The target is a DUF1904 domain-containing protein from a Pseudobdellovibrionaceae bacterium.

Target, possibly a single domain (residues unprefixed): MPHLRVRFLTEEKVQHLSEKMIPELASLTQTPADHYTLELISSKLFSAGKPTAGDPFCEVLWFDRGPAMQDQAAELITRHLRAIHPEGDVVVCFLPLGRTAYYENGRHFGS

Starting antibody Fv (heavy chain H:, light chain L:, each numbered sequentially): VH: EVQLQESGAELVRPGTSVKMSCKAAGYTSTNYEFGWVKQRPGHGLEWIGDIIPKLGVVNYNEKFKGKATLTADTSSSTAYMQLSSLTSEDSALYYCARDEESTGDAFAYWGQGTLVTVSA VL: DIVMTQSPASLSASVGETVTITCRASENIIFFLTWYQQKQGKSPQLLVYNANNLAEGVPSRFSGSGSGTQFSLKINSLQPEDFGSYYCQHLLNVPKTFGTGTKLEIK

Backbone model:
Amino acid sequence: MPHLRVRFLTEEKVQHLSEKMIPELASLTQTPADHYTLELISSKLFSAGKPTAGDPFCEVLWFDRGPAMQDQAAELITRHLRAIHPEGDVVVCFLPLGRTAYYENGRHFGS
Amino acid sequence: EVQLQESGAELVRPGTSVKMSCKAAGYTSTNYEFGWVKQRPGHGLEWIGDIIPKLGVVNYNEKFKGKATLTADTSSSTAYMQLSSLTSEDSALYYCARDEESTGDAFAYWGQGTLVTVSA
Amino acid sequence: DIVMTQSPASLSASVGETVTITCRASENIIFFLTWYQQKQGKSPQLLVYNANNLAEGVPSRFSGSGSGTQFSLKINSLQPEDFGSYYCQHLLNVPKTFGTGTKLEIK
């Protein structure tokens, strides 16, 4: 934990992010890189009843690290997304979890 | 350890094109970026663009769009830059450079430079 | 484009002195700043990445600091091999512009 979900990128681009972005993000957040998971989600986007192209979209599920760290993580992720997707917009959002809302093997991380 | 070997010096006429190469030797991966940098006497260093060979993604400095074309051959670990419609302002030393995993996008490795001289 | 301005443009110092070179970004670049050393007639060499991390093999007398728009490279106890030109570069976005350069000369 953290867990990142990305949409509207090719598998090759996500593999690249796992090799380049995740180590740098782990260093920034002082969290071991092997605690990170990166998931590619296959998605379809619709507008006005029709399929439409999506922009690279990254969701970060994590235990909240405050707004300063969040801003720096967002800039780092954006930089990596822009590098592999130079045309158009990219999106980063954060889904902070309470430690009592996260369970591994039936036990939450809260105290 | 990575070593970058650039192609030899070029003496060319205005209006022509030149294509230079940068071959990575030693242990390398196709996941790295190759960058190109221009240096003229008195002008410091100027970033031209980067290529991620595995992805085929190129990022250009707007000033060099139409002038420079970056390509790569992952099977030979070689990056290429072509300069078109050469003028005397293109006379310079051109470096290739490459990042590594531990330094982010910083250029950890540099070639020796390719000198291009455009003469009438 | 983000403009990177180095100061001073040139500097004379003696072996054993401590010097500081600065790099100012026209926009916030967070910590995405790199320092290179270029000795006369040689290729640039990476000194510092992400503002304050020394590259492999760089002597501990070098240190980088700063964030946002203001960055510094400090060289303690100058050695003869430290004379040359120094460049910063930002890596936030395209174009990844270099600083204007600082030439460090022996006094």

Nothing here is measured in a lab; structures and outcomes alike are computed predictions.

## Design 1

H:G104S + L:L91Q changes both CDR3 loops, where the glycine's backbone hydrogen-bonds to K20 and the leucine's to R79. The pair is worth a look because it is predicted to improve binding, and it becomes the incumbent, the best design so far. H:S104 keeps the K20 bond and adds one to E24, while L:Q91 only grazes R79. The new hydroxyl plausibly helps, though neither mutation is tested alone.

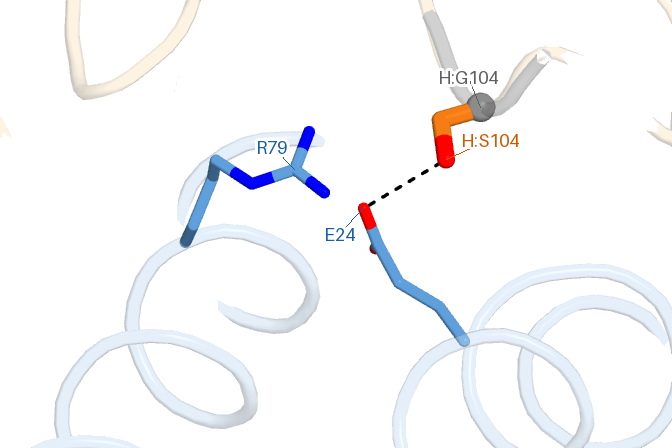
H:G104S near E24 and R79, with the old side chain gray, the new one orange and target residues blue. Dashes in these pictures mark polar contacts in a single prediction; the text goes by what most predictions agree on, which may be fewer bonds.

## Design 2

In H:N31H + L:I30L + L:N93R, the CDR-H1 asparagine starts out brushing H16 and E19, the CDR-L1 isoleucine rests on Q72 and E75, and the CDR-L3 asparagine has no stable contact. Predicted affinity rises, and all three carry forward. H:H31 packs against and hydrogen-bonds to E19, a possible source of the gain. L:L30 keeps the same partners, and L:R93 finds no steady one.

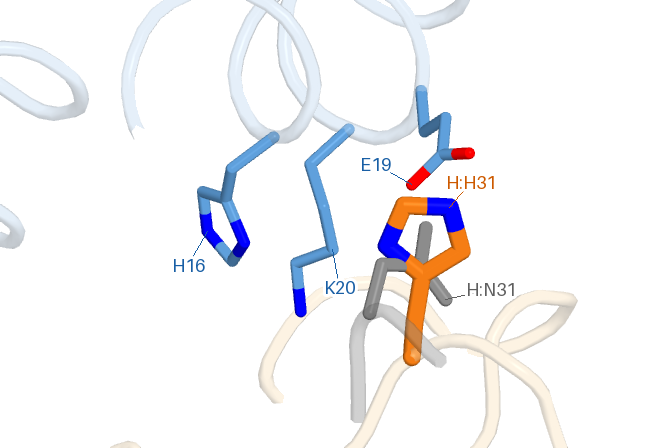
H:N31H beside H16, E19 and K20.

## Design 3

H:K54Y + H:D105L + L:F31I replaces a CDR-H2 lysine skimming E12, an aspartate salt-bridged to K20 and R79, and a phenylalanine lying against L28. With these introduced, the modelled complex is weaker, so the incumbent stays. H:Y54 skims E12 and Q15, H:L105 packs against R79, and L:I31 hardly reaches L28. H:S104 loses its K20 bond. Too much changes at once to assign blame.

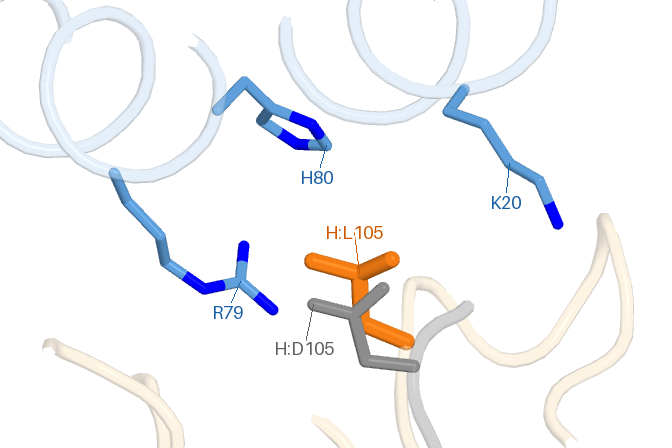
H:D105L among K20, R79 and H80.

## Design 4

H:K54Y + H:D105L again replaces the lysine near E12 and the salt-bridging aspartate, but leaves L:F31 alone. The pair is notable for a predicted loss of binding and is dropped. H:Y54 packs and hydrogen-bonds with H16, and H:L105 meets E24 and R79. The H:S104 bond to K20 goes again, and L:K96 ends up near the like-charged R79. Keeping the phenylalanine does not rescue the pair.

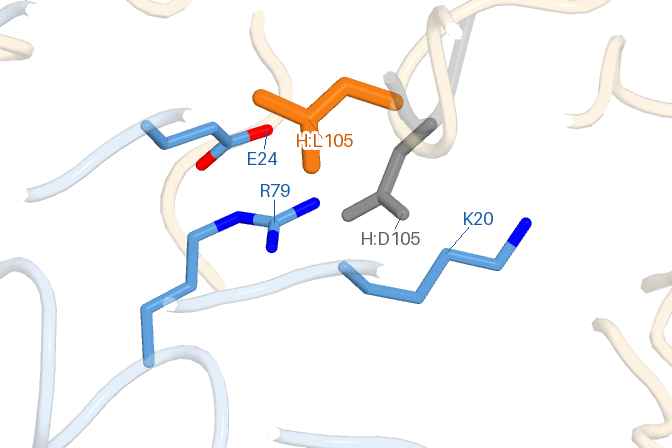
H:D105L with K20, E24 and R79.

## Design 5

L:F31Y + L:L92D alters residues that lean on L28 and E75, respectively. Computed affinity falls, and the incumbent stands. L:Y31 still meets L28, but L:D92 puts a negative charge beside E75, and repulsion is a likely cost. H:E33 gains a salt bridge to K20, while H:S104 and L:Q91 lose the incumbent's backbone bonds to K20 and R79.

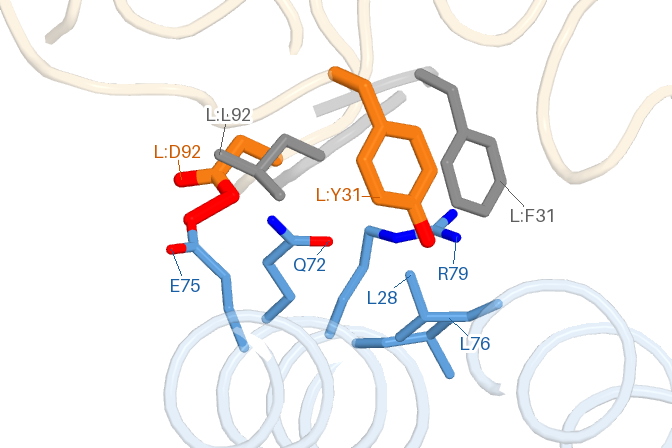
L:F31Y + L:L92D near L28, E75 and R79.

## Design 6

L:F31I + L:L92Y revisits the same contacts with L28 and E75. With both in place, the predicted complex is far weaker, and neither is kept. No reliable binding arrangement emerges, so there are no new contacts to read. Tyrosine may be too bulky beside E75, but that is conjecture.

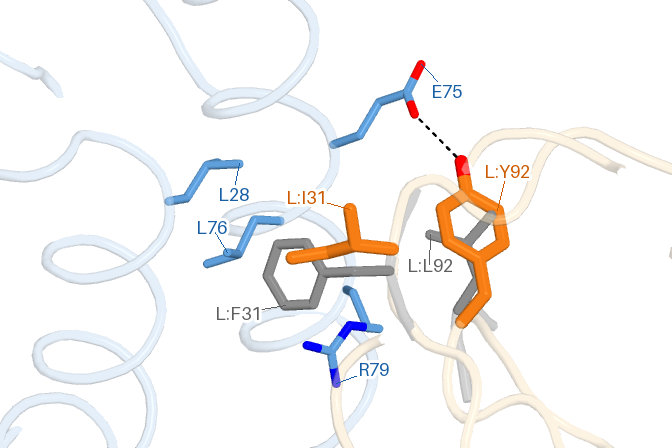
L:F31I + L:L92Y around L28, E75, L76 and R79.

## Design 7

H:L55V + L:F32V changes a CDR-H2 leucine nestled among E12, K13, H16 and I84, and a CDR-L1 ring covering L76 and R79. This pair stands out for sharply impairing predicted binding and is discarded. The antibody cannot be placed with confidence. Valine is shorter than either residue, so it may leave both patches underfilled.

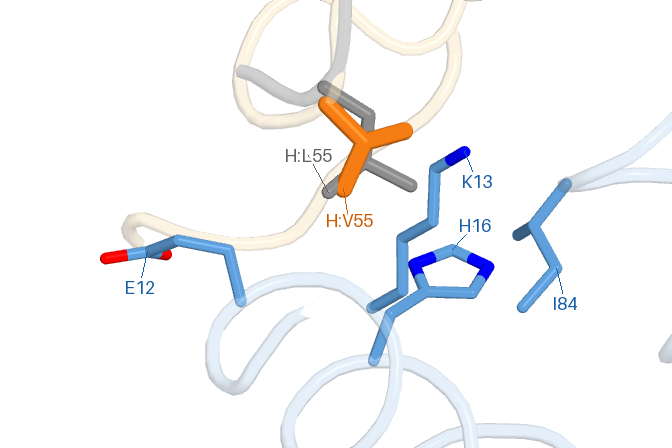
H:L55V among E12, K13, H16 and I84.

## Design 8

H:I52L + L:F32D swaps a CDR-H2 isoleucine lying on H16, along with the ring over L76 and R79. Expected affinity drops steeply, leaving the incumbent in place. The docking is uncertain. Aspartate could in principle pair with R79, but it probably cannot replace a broad nonpolar face.

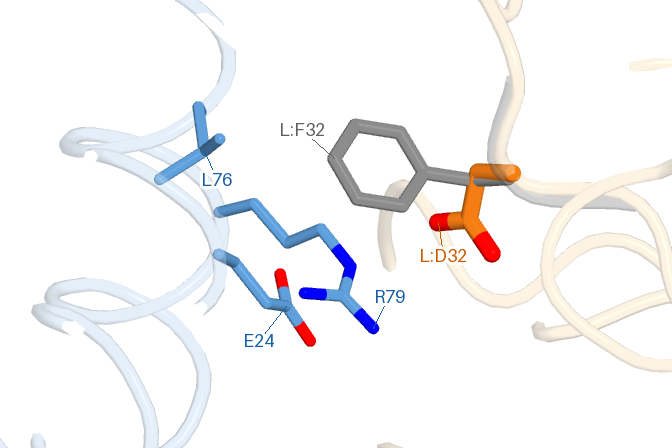
L:F32D overlaid on the incumbent's pose, near E24, L76 and R79.

## Design 9

H:V58T + L:L30M + L:F32G replaces a valine at the edge of P86, the leucine on Q72 and E75, and the same ring. Once they are introduced, the modelled complex is much weaker, and none carries forward. No dependable pose results. Deleting the L:F32 side chain is the most drastic change and the likeliest cause.

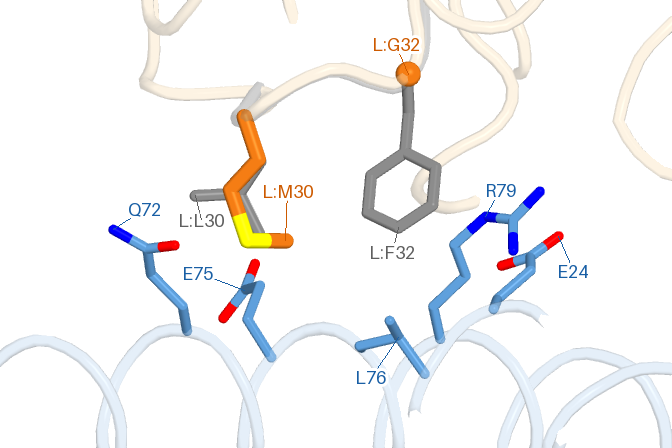
L:L30M + L:F32G overlaid on the incumbent's pose, near Q72, E75, L76 and R79.

## Design 10

H:D105L + L:F31I gives up the salt bridges to K20 and R79 and the ring against L28. The pair merits attention because it improves predicted binding, making it the new incumbent. H:L105 packs against L76 and R79, L:I31 meets Q72, and L:F32 shifts to L28, Q72 and E75. H:E33 now bridges to R79, H:H31 bonds to H16 and H:I52 reaches A83, although H:S104 loses its K20 bond.

Leucine seems to take over the nonpolar patch while another acid satisfies R79. Design 3 differs only by H:K54Y, which implicates that tyrosine in the earlier loss.

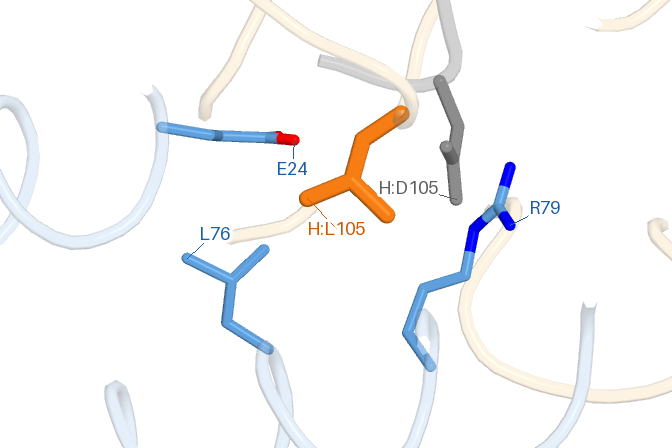
H:D105L near E24, L76 and R79, with the previous binder overlaid on the new pose.

## Design 11

H:L55I + L:F32L makes conservative swaps at the leucine among E12, K13, H16 and I84 and at the ring now against L28, Q72 and E75. Predicted affinity plunges, so design 10 remains the incumbent. There is no trustworthy pose. Both replacements are hydrophobic, suggesting that shape matters at one or both sites.

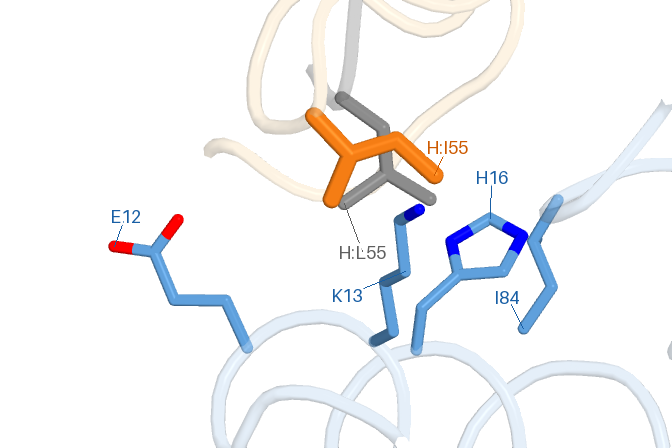
H:L55I with E12, K13, H16 and I84.

## Design 12

H:H31N + L:Q91P reverts the histidine that packs and hydrogen-bonds with H16 and E19, and replaces a glutamine whose backbone bonds to R79. With these introduced, the modelled complex is tighter, and this becomes the incumbent. H:N31 keeps both hydrogen bonds, so histidine is not needed for them. L:P91 only brushes R79, which now packs with L:L92 instead of H:L105. Proline may steady CDR-L3, but the contacts do not clearly explain the gain.

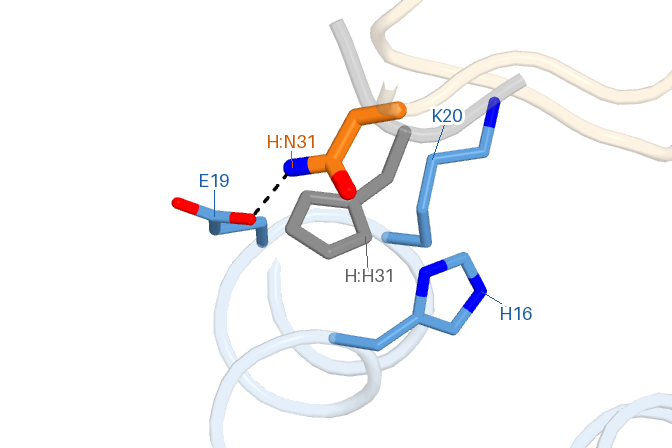
H:H31N beside H16, E19 and K20.

## Design 13

H:E100S + L:P91L changes a CDR-H3 glutamate whose backbone bonds to K20 and the proline bordering R79. The pair is of interest for greatly impairing predicted binding and is not retained. H:S100 keeps its bond, L:L91 gains a backbone bond to R79, and L:F32 returns to L76 and R79. However, the H:E33 salt bridge to R79 disappears, as does the packing of H:I52 on A83 and H:N59 on P86. The interface appears to slip toward its earlier arrangement.

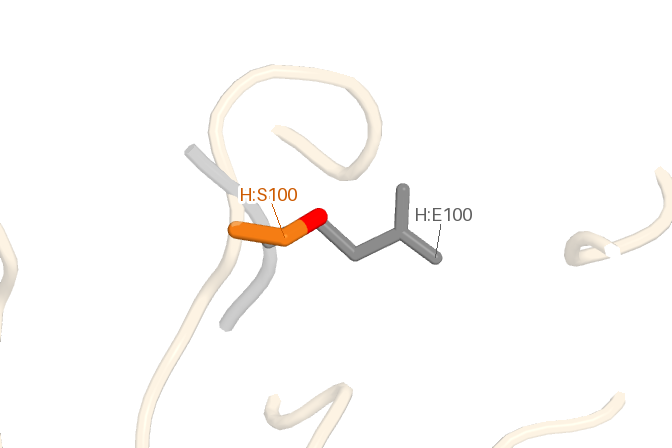
H:E100S, with no target residue close enough to draw.

## Design 14

H:I52W + L:F32K replaces the isoleucine against H16 and A83 and the ring against L28, Q72 and E75. Computed affinity falls heavily, and the incumbent holds. No convincing pose is found. Tryptophan may crowd its site, and lysine may lack the flat surface that phenylalanine supplies.

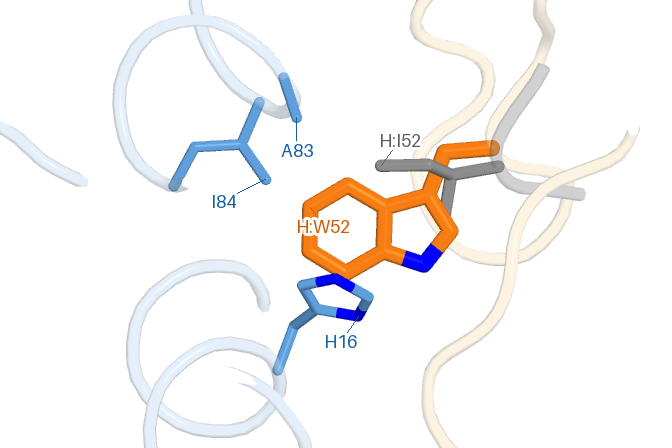
H:I52W overlaid on the incumbent's pose, near H16, A83 and I84.

## Design 15

H:L55G + H:S102G + H:L105F changes the leucine among E12, K13, H16 and I84, a serine grazing K20 and E24, and a leucine now just reaching E24 and L76. With all three, the predicted complex is far weaker, and they are dropped. H:F105 contacts K20, L76, R79 and H80, and H:D50 bridges to R79, but H:G55 merely skims E12 and H:G102 skims E24. Hydrogen bonds from H:N31 to H16 and H:S104 to E24 vanish, and H:D99 nears the like-charged E24. These losses probably outweigh the added packing.

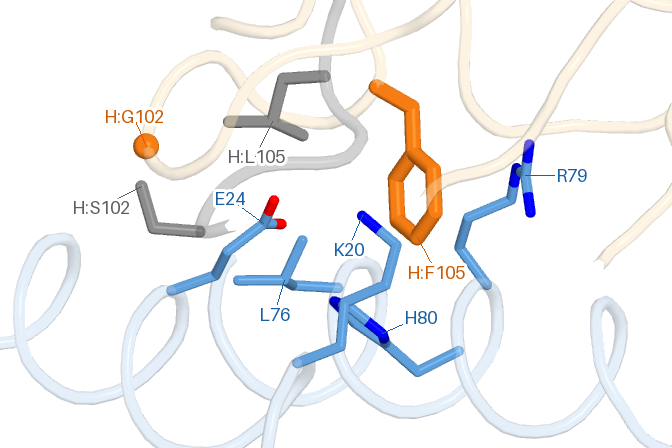
H:S102G + H:L105F near K20, E24, L76, R79 and H80.

## Design 16

H:N59R + L:R93K replaces a CDR-H2 asparagine that bonds to the R82 and A83 backbone and touches P86, and an arginine now salt-bridged to E75. The pair is worth a look because it impairs predicted binding; the incumbent stays. H:R59 packs against A83 and P86 but forfeits the hydrogen bonds and brings positive charge near R79. L:K93 scarcely reaches E75, and framework residue H:K65 loses its salt bridge to E87. Either mutation could explain the decline.

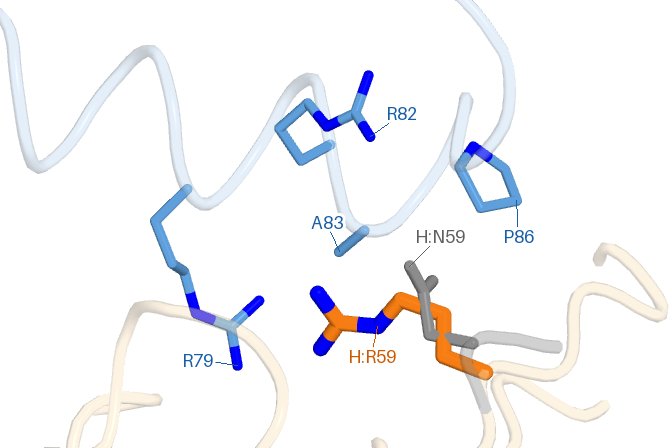
H:N59R among R79, R82, A83 and P86.

## What the predictions favor

Design 12 is the best overall, with far better predicted binding than the start and a confidently modelled interface. Its net mutations are H:G104S + H:D105L + L:I30L + L:F31I + L:L91P + L:N93R.

Final sequence: VH: EVQLQESGAELVRPGTSVKMSCKAAGYTSTNYEFGWVKQRPGHGLEWIGDIIPKLGVVNYNEKFKGKATLTADTSSSTAYMQLSSLTSEDSALYYCARDEESTSLAFAYWGQGTLVTVSA VL: DIVMTQSPASLSASVGETVTITCRASENILIFLTWYQQKQGKSPQLLVYNANNLAEGVPSRFSGSGSGTQFSLKINSLQPEDFGSYYCQHPLRVPKTFGTGTKLEIK

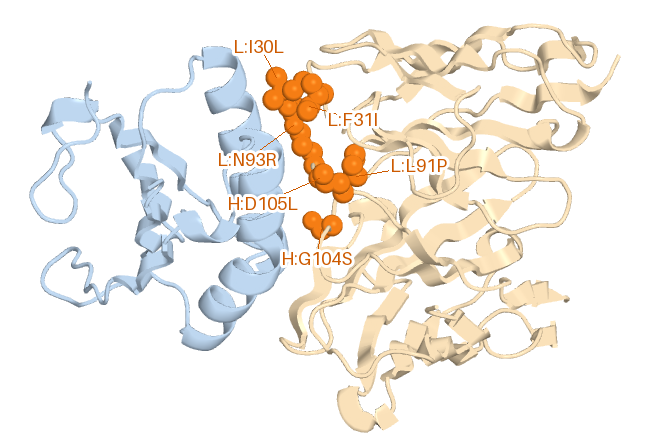
The final complex, with the target pale blue, the binder pale orange and changed side chains as orange spheres.

The predictions favor keeping leucine at H:55, against E12, K13, H16 and I84, and phenylalanine at L:32, against L28, Q72 and E75. Every design replacing either fares much worse, though always alongside other mutations. Aliphatic side chains suit the surrounding patches: H:I52 on H16 and A83, H:V57 on I84 and P86, L:L30 and L:I31 on Q72, and L:L92 on E75 and R79.

Compact polar residues supply hydrogen bonds: H:N31 to H16 and E19, H:S104 to E24 and R79, and H:N59 to the R82 and A83 backbone. Opposite charges pair H:E33 with R79, H:D99 with K20, L:R93 with E75 and H:K65 with E87. Leucine at H:105 and proline at L:91 are favored in the combinations retained.

The predictions argue against tyrosine at H:54 and, less cleanly, against an acid or bulky ring at L:92 and further positive charge near R79.